Shaping a minibinder for a PqqD family protein

The target is a PqqD family protein from Hyphomicrobiales, or possibly one domain of it. Its binding site combines a sheet with an exposed edge and a largely nonpolar patch among the neighboring helices.

Target sequence: MPVDAQCLANSARAYAVSYRRIDGLECNELPEGCVVYDQAREQVHYLNRTATAVLDLCDGNRDADAIADLLQSVFSLPTPPRSDVADCLAALASQGLIEHRP

Starting binder, 80 residues: NETRKEKYLRYIEDVLEGKIPNNEGLTYAARLAFLVLEALEKGEIEDGEFLIISIPKKELEEEKEEILEKIIEKLKKLNQ

The two are predicted to dock like this:
Amino acid sequence: MPVDAQCLANSARAYAVSYRRIDGLECNELPEGCVVYDQAREQVHYLNRTATAVLDLCDGNRDADAIADLLQSVFSLPTPPRSDVADCLAALASQGLIEHRP
Amino acid sequence: NETRKEKYLRYIEDVLEGKIPNNEGLTYAARLAFLVLEALEKGEIEDGEFLIISIPKKELEEEKEEILEKIIEKLKKLNQ
């Protein structure tokens, strides 16, 4: 009996979370990226241009699919970078730079 | 064509000329950016994907003025 993976994926999409940048971060723009100073966690983060764009799109109103679609448009990509965006969001969340919003 | 280093040089010059205030966050920004640019030049890391590099600020505090001086020196050589 095949596993019903497509049904599970559809259910997960129906409850997709949005992402929001944490308040109080000091973001310093660089020519092609940014450096984020997180004084509370005593961490400094370098983000390249594309990772910076993901962080900028985390406004509390966009899920991962919406972010990937916007990046496709902004960078004129042939397909939405869904896997890379998901990985980037996970990395940002693990570093405490963004939070999930229901 | 303006390179990534030329854009970074302009940013650093603005800080040094007082056009934007130098503060703790800008000091860490300069230090971490310098380390990343060196690593990219040496081929130790590759750009072109989503790149995030995170470092405790403690690792950046020990070389405050020395790192900034190295960044300035490298950027002067870029303009030659």
């Amino acid at each position: 009996m095949p596993v019903d993976a497509q049904c599970l994926a559809n259910s997960a999409r129906a409850y997709a979370v949005s992402y929001r940048r944490i308040d109080g971060l000091e973001c310093n723009e660089l020519p092609e990226g940014c450096v984020v100073y997180d004084q509370a966690r005593e961490q400094v983060h370098y983000l390249n241009r594309t990772a910076t764009a993901v962080l900028d799109l985390c406004d509390g109103n966009r899920d991962a699919d919406a972010i990937a679609d916007l990046l496709q448009s902004v960078f004129s990509l042939p397909t939405p970078p869904r896997s890379d965006v998901a990985d980037c969001l996970a990395a940002l969340a693990s570093q405490g730079l963004i939070e999930h919003r229901p | 064509n303006e390179t990534r280093k030329e854009k970074y040089l302009r940013y650093i010059e603005d800080v040094l000329e007082g056009k934007i205030p130098n503060n703790e966050g800008l000091t860490y920004a300069a230090r971490l950016a310098f380390l990343v640019l060196e690593a990219l030049e040496k081929g130790e890391i590759e750009d072109g994907e989503f790149l995030i590099i995170s470092i405790p600020k403690k690792e950046l505090e020990e070389e405050k003025e020395e790192i900034l001086e190295k960044i300035i020196e490298k950027l002067k050589k870029l303009n030659q």

The binder's strand pairs with the sheet edge through backbone hydrogen bonds to target Val44, Tyr46 and Asn48. Its second helix lies across the sheet, its first helix meets target Leu30 and Pro31, and a loop sets its Phe50 against the target's helices. All structures and outcomes here come from computation, not from measurement. Each step edits the current lead, initially the starting design, and residues belong to the binder unless identified as the target's.

Q: If we make p.Tyr28Met + p.Ser54Leu + p.Ile55Trp, do we lose predicted affinity?

A: Yes, predicted affinity falls, so the current lead stays. In the second helix, Met28 keeps target Val44 but loses the tyrosine's contact with target Tyr37. On the strand, Leu54 rests against target Gln43 and His45 but cannot replace serine's hydrogen bonds to target His45 and Gln95. Trp55 simply preserves the backbone pairing. Either loss could contribute.

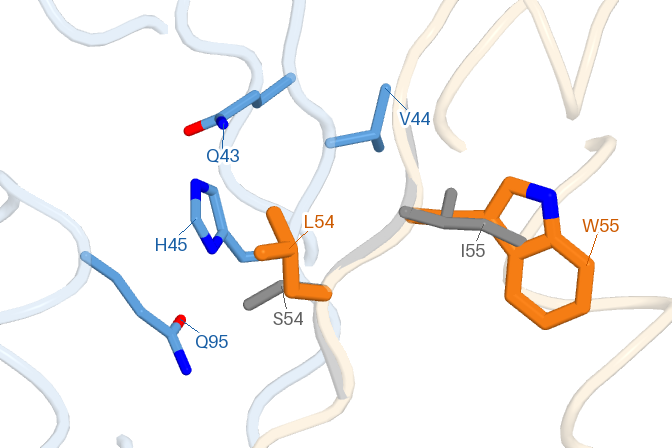
Edits p.Ser54Leu + p.Ile55Trp beside target Gln43, Val44, His45 and Gln95, with old side chains gray, new ones orange and target residues blue. Each close-up shows one of several predicted models, with close polar atoms joined by dashes; only those that persist from model to model count as bonds in the text.

Q: Does p.Tyr8Asn improve modelled binding?

A: No, it's roughly neutral in the model, and is not kept. This first-helix position still contacts target Leu30 and Pro31, and the amide adds a hydrogen bond to the backbone of target Glu32, perhaps compensating for its smaller surface.

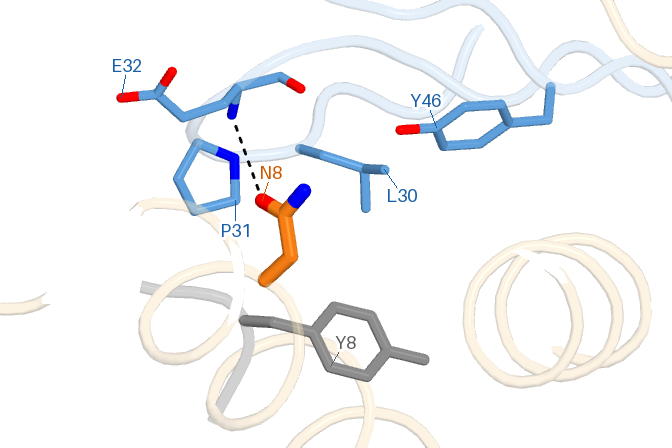
Edit p.Tyr8Asn with target Leu30, Pro31, Glu32 and Tyr46.

Q: True or false: p.Val36Trp + p.Glu49Tyr + p.Leu51Ile makes a weaker predicted binder.

A: True, it is predicted to be weaker, and we drop these edits. Trp36 meets target Tyr46 as valine did, and Ile51 now touches that ring too. In the loop, Tyr49 adds a backbone hydrogen bond to target Asn48, while Asp47 loses its bond there. These contacts do not clearly explain the decline.

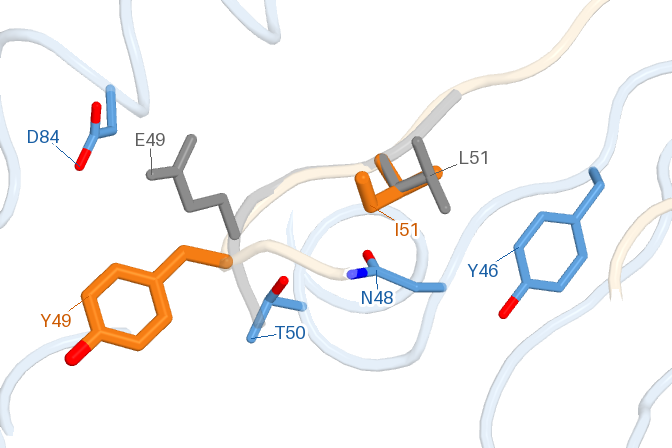
Edits p.Glu49Tyr + p.Leu51Ile with target Tyr46, Asn48, Thr50 and Asp84.

Q: Does p.Tyr28Asn + p.Leu51Gly + p.Pro56Ser leave predicted binding intact?

A: No, it impairs predicted binding and is discarded. Asn28 gives up the ring's packing against target Tyr37 and Val44. Gly51 retains its backbone bonds to target Asn48 but has no side chain to lay against it, and position 56 remains peripheral. Lost packing and a more flexible strand are both plausible costs.

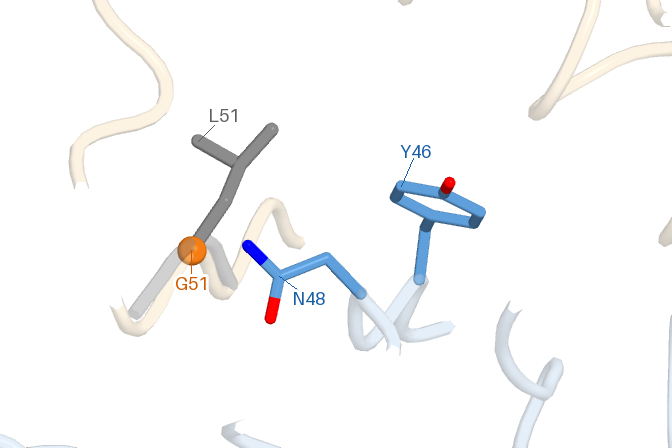
Edit p.Leu51Gly with target Tyr46 and Asn48.

Q: In your opinion, does p.Leu26Phe + p.Leu32Ala + p.Pro56Lys push computed affinity up or down?

A: Neither direction, the computation suggests, so the current lead stands. Phe26 only grazes target Asn28, where leucine packed. Ala32 keeps target Val44 but loses target His45 and Tyr46, and Lys56 stays at the margin. Meanwhile Phe50 gains target Pro81 and Val85, which may offset the losses.

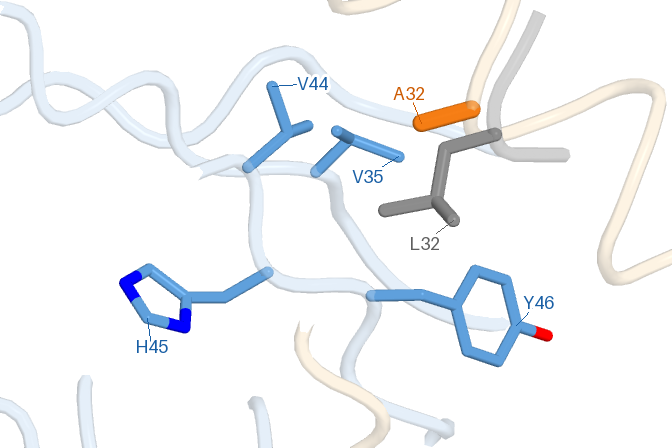
Edit p.Leu32Ala with target Val35, Val44, His45 and Tyr46.

Q: What's the predicted effect of p.Phe50Gln + p.Lys57Arg + p.Leu60Trp on binding?

A: Negative, and strongly so in the prediction; we keep none of it. Previously, Phe50 nestled among target residues including Val54, Leu71 and Cys88, while third-helix Lys57 and Leu60 held target Tyr37, Glu42 and Val44. The edited binder cannot be placed reliably, so its contacts are unknown. Polar glutamine in a greasy patch is one suspect.

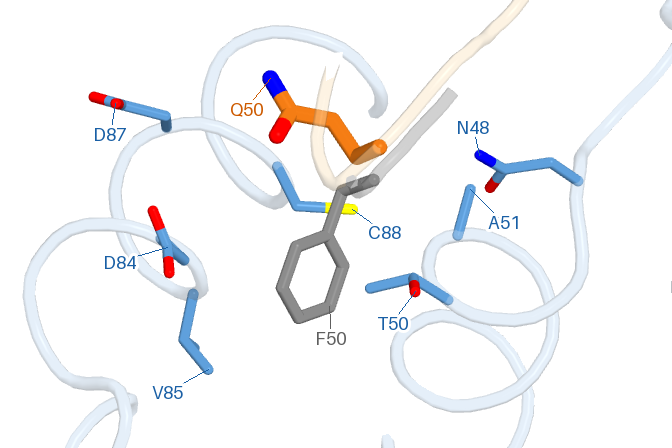
Edit p.Phe50Gln with target Thr50, Ala51, Asp84, Val85 and Cys88.

Q: If we make p.Leu32Phe + p.Leu51Ile + p.Ile52Ala, do we lose modelled affinity?

A: No, modelled affinity holds about level, and the current lead is unchanged. Phe32 and Ile51 remain nonpolar and keep their predecessors' partners. On the strand, Ala52 still meets target Leu47 but trades packing against target Ala51 and Leu92 for a backbone hydrogen bond to target Gln95. A new salt bridge from Arg4 to target Glu32 may help balance this.

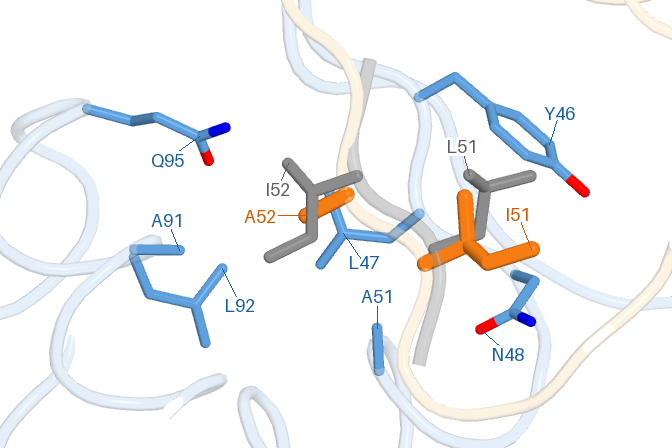
Edits p.Leu51Ile + p.Ile52Ala with target Leu47, Asn48, Ala51, Leu92 and Gln95.

Q: Does p.Glu49Leu improve predicted binding?

A: Yes, predicted binding improves, and this becomes the current lead. Glutamate offered only a backbone hydrogen bond to target Thr50. Leucine keeps it, adds another to target Asn48, and settles against target Thr50, Pro81 and Asp84. The gain probably reflects added packing, and perhaps the removal of a negative charge near target Asp84.

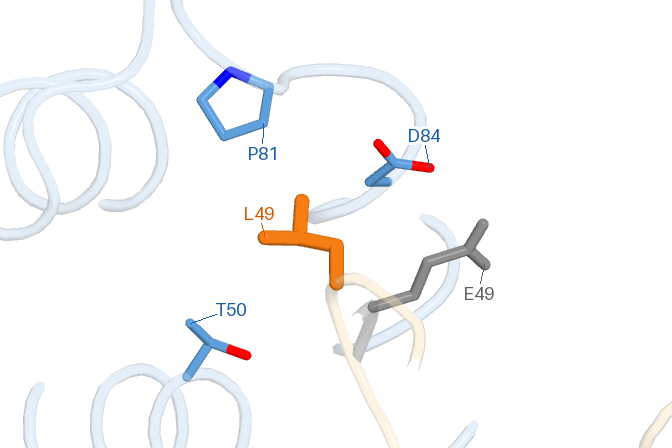
Edit p.Glu49Leu with target Thr50, Pro81 and Asp84.

Q: True or false: p.Gly25Ser + p.Ile53Val + p.Glu63Arg weakens computed binding.

A: False, computed binding becomes much stronger, and all three edits join the current lead. Gly25, in the second helix, hardly reached the sheet; serine fits against target Glu26 and Tyr37 and hydrogen-bonds to target Asn28. Val53 keeps its backbone pairing with target Tyr46 and adds packing, while position 63 stays off the interface. Lys7 also gains a salt bridge to target Glu32. Serine is an appealing explanation, but this step does not isolate it.

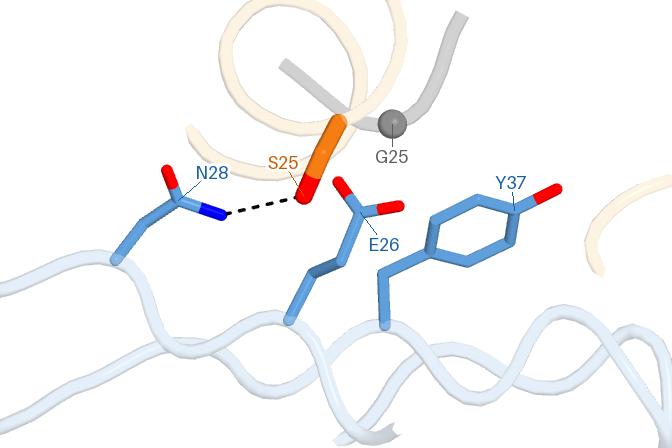
Edit p.Gly25Ser with target Glu26, Asn28 and Tyr37.

Q: Does p.Phe50Ile + p.Ser54Leu + p.Leu60Asp leave modelled binding intact?

A: No, it badly impairs modelled binding and is rejected. Ile50 is nonpolar but no longer reaches target Val54 and Leu71. Leu54 forfeits the hydrogen bond to target His45, and charged Asp60 abandons target Val44. With several regions disturbed, the blame cannot be apportioned.

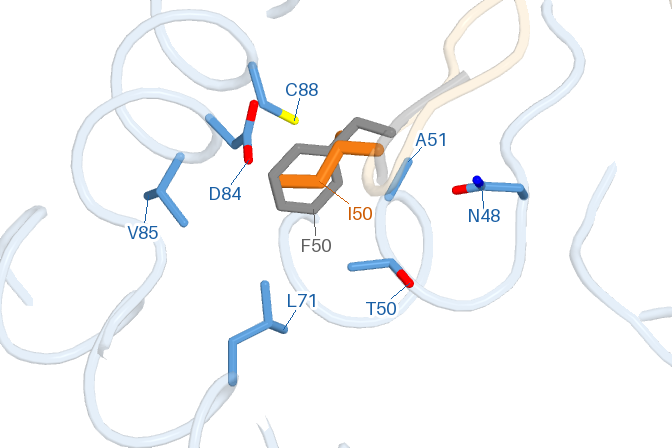
Edit p.Phe50Ile with target Thr50, Ala51, Leu71, Val85 and Cys88.

Q: Would you expect p.Tyr8Arg + p.Leu32Val + p.Leu51Phe to push predicted affinity up or down?

A: Down, by the prediction, so the current lead stays. Arg8 forms a salt bridge with target Glu32, but Lys7 loses its own, and the tyrosine's packing around target Leu30 and Pro31 disappears. Val32 exchanges target His45 for target Val35, while Phe51 keeps leucine's partners. The new charge pair may merely replace an old one at the expense of packing.

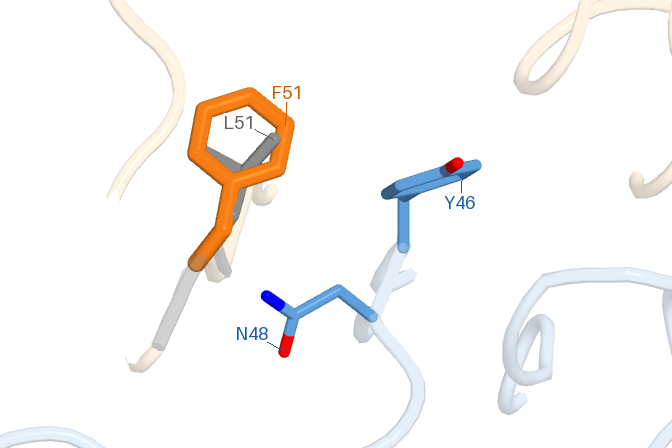
Edit p.Leu51Phe with target Tyr46 and Asn48.

Q: What's the effect of p.Pro56Tyr on computed binding?

A: Negative, with a large computed drop, so proline stays. Proline only brushes target Glu42 and Gln43, and tyrosine only the former, which explains little. Farther away, Lys7 and Tyr8 lose target Pro31, and the salt bridge to target Glu32 breaks. The bulky ring may shift how the binder sits. Proline itself seems dispensable, since lysine was tolerated in an earlier combination.

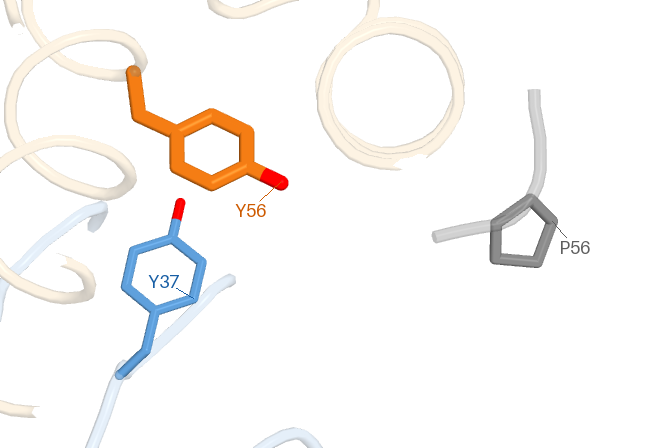
Edit p.Pro56Tyr with target Tyr37, the old binder superimposed on the new pose.

Q: If we make p.Ala30Leu + p.Leu32Ala + p.Lys77Glu, do we lose predicted affinity?

A: No, we gain predicted affinity, and all three edits enter the current lead. Leu30 just skims target Leu30, Ala32 retains only target Val44, and position 77 makes no lasting contact. Ala33 now meets target Tyr46 and Lys57 hydrogen-bonds to target Tyr37, although Tyr8 loses its hydrogen bonds. A smaller residue 32 might let the helix settle, but alanine there was earlier part of a neutral step, so the cause is uncertain.

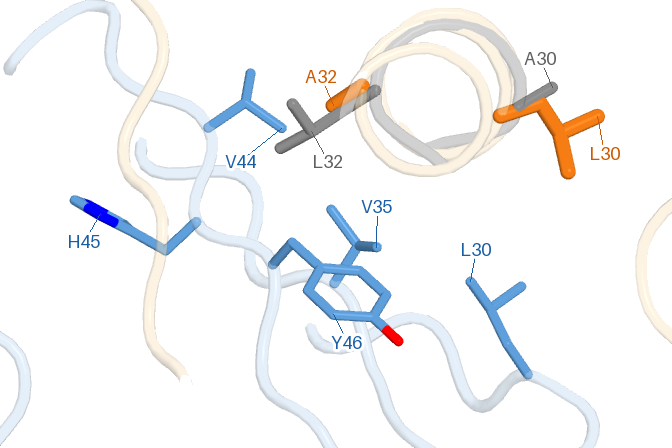
Edits p.Ala30Leu + p.Leu32Ala with target Leu30, Val35, Val44, His45 and Tyr46.

Q: Does p.Tyr8Asn + p.Ser25Asn + p.Leu51Phe improve modelled binding?

A: No, it makes modelled binding far worse and is set aside. Asn25 still lies against target Glu26 and Tyr37 but lacks serine's hydrogen bond to target Asn28. Asn8 scarcely reaches target Leu30. Phe51 keeps its partners, yet nearby Leu49 loses packing against target Thr50 and Pro81. Since p.Tyr8Asn alone was neutral in the starting design, suspicion leans toward the other edits.

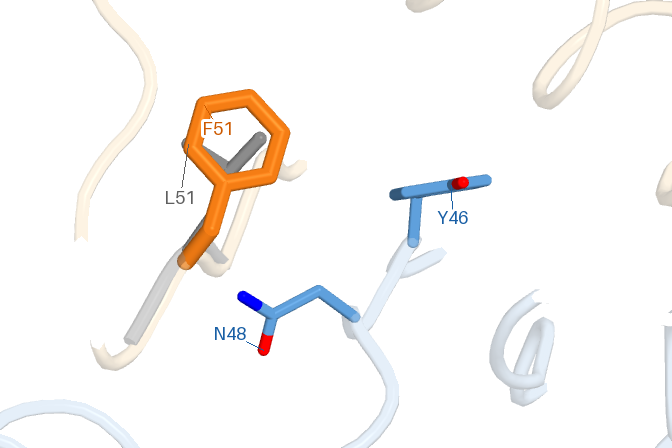
Edit p.Leu51Phe beside target Tyr46 and Asn48.

Q: True or false: p.Ala33Trp makes a weaker predicted binder.

A: True, it is predicted to be weaker, so alanine stays. Tryptophan keeps target Tyr46 and extends to target Leu30 and Pro31, but Tyr8 and Lys7 respectively lose their contacts with those last two. The large ring seems to compete with the binder's own first helix for this surface.

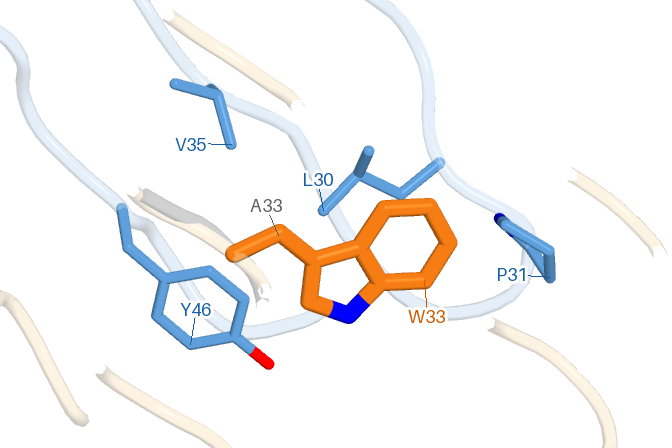
Edit p.Ala33Trp with target Leu30, Pro31, Val35 and Tyr46.

Q: Does p.Lys7Tyr + p.Ala33Ser + p.Leu49Asn leave computed binding intact?

A: No, it impairs computed binding and is not adopted. Uncharged Tyr7 cannot form the salt bridge to target Glu32, while Ser33 still touches target Tyr46. Asn49 hydrogen-bonds to target Asp84 but surrenders leucine's packing, a likely cost given the earlier single edit there.

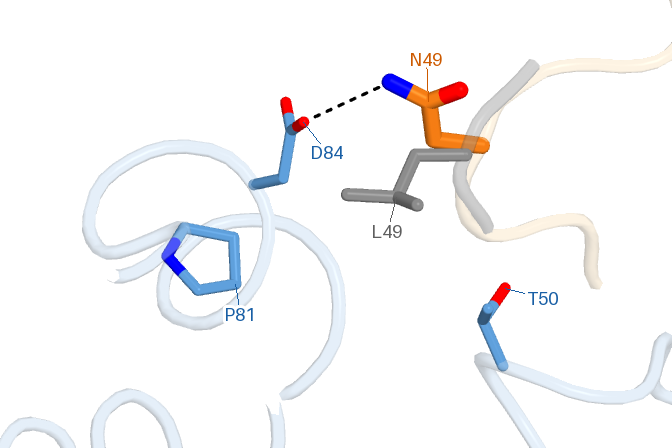
Edit p.Leu49Asn with target Thr50, Pro81 and Asp84.

Q: Which way do you think p.Val36Tyr + p.Phe50Asp + p.Ile55Val pushes predicted affinity?

A: Down, sharply, in the prediction, and the current lead stands. Asp50 loses the whole helical patch and merely grazes target Asn48. Burying a carboxylate among nonpolar groups, near target Asp84, is probably costly. Tyr36 and Val55 retain the old contacts, though elsewhere Glu24 lets go of target Tyr37.

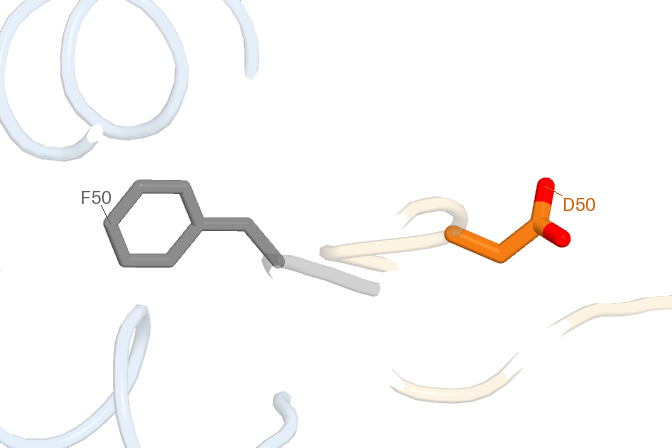
Edit p.Phe50Asp, with the old binder superimposed on the new pose and no target residues drawn.

Q: What's the modelled effect of p.Glu24Lys + p.Phe50Trp + p.Ile55Val on binding?

A: Negative in the model, so these edits are dropped. Lys24 loses glutamate's hydrogen bond and packing with target Tyr37. Trp50 reaches target Asp87 and Ala91 but leaves target Thr50, Val54, Leu71 and Val85, suggesting that the larger ring fits differently. Val55 maintains the backbone pairing, so the other two edits are likelier causes.

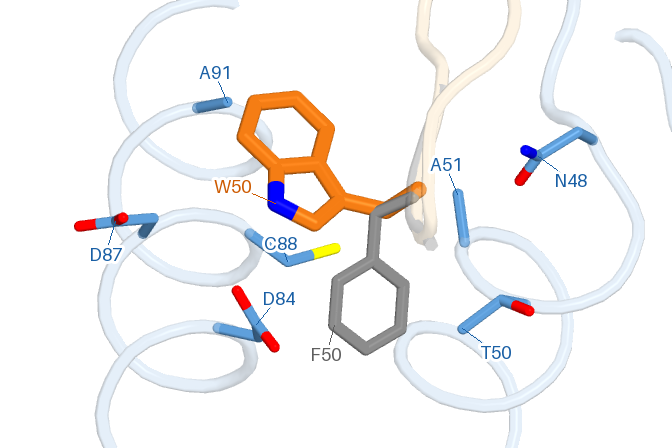
Edit p.Phe50Trp with target Ala51, Asp84, Asp87, Cys88 and Ala91.

The best design overall carries p.Gly25Ser + p.Ala30Leu + p.Leu32Ala + p.Glu49Leu + p.Ile53Val + p.Glu63Arg + p.Lys77Glu. It is predicted to bind far better than the starting design, with a confidently modelled interface.

Final sequence: NETRKEKYLRYIEDVLEGKIPNNESLTYALRAAFLVLEALEKGEIEDGLFLIVSIPKKELEERKEEILEKIIEKLKELNQ

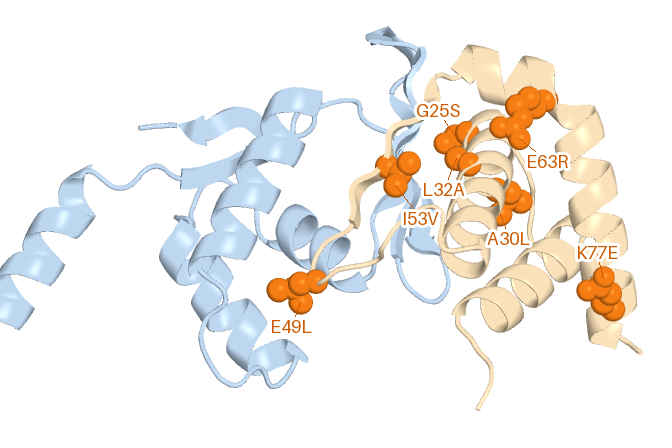
The whole final complex, with the target pale blue, the binder pale orange and side chains that differ from the start as orange spheres.

What does this target want? The predictions favor a strand whose residues 51, 53 and 55 pair with target Asn48, Tyr46 and Val44, preceded by a nonpolar loop. There, Leu49 covers target Thr50 and Pro81, the only improvement traced to a single edit, and Phe50 reaches target Val54 and Leu71. Every replacement of Phe50 fared worse, although always alongside other edits.

Across the sheet, the favored designs have a small hydrogen-bonding serine at 25, an aromatic ring at 28, and alanines at 32 and 33, though 32 also tolerates bulk. Polar Glu24 and Lys57 engage target Tyr37, Ser54 bonds to target His45, nonpolar Leu60 covers target Val44, and positive Lys7 pairs with target Glu32.

The predictions argue most directly against tryptophan at 33 and tyrosine at 56. On the weaker evidence of combined edits, they also discourage polar residues at 49 or 50, leucine at 54, and glycine or phenylalanine at 51.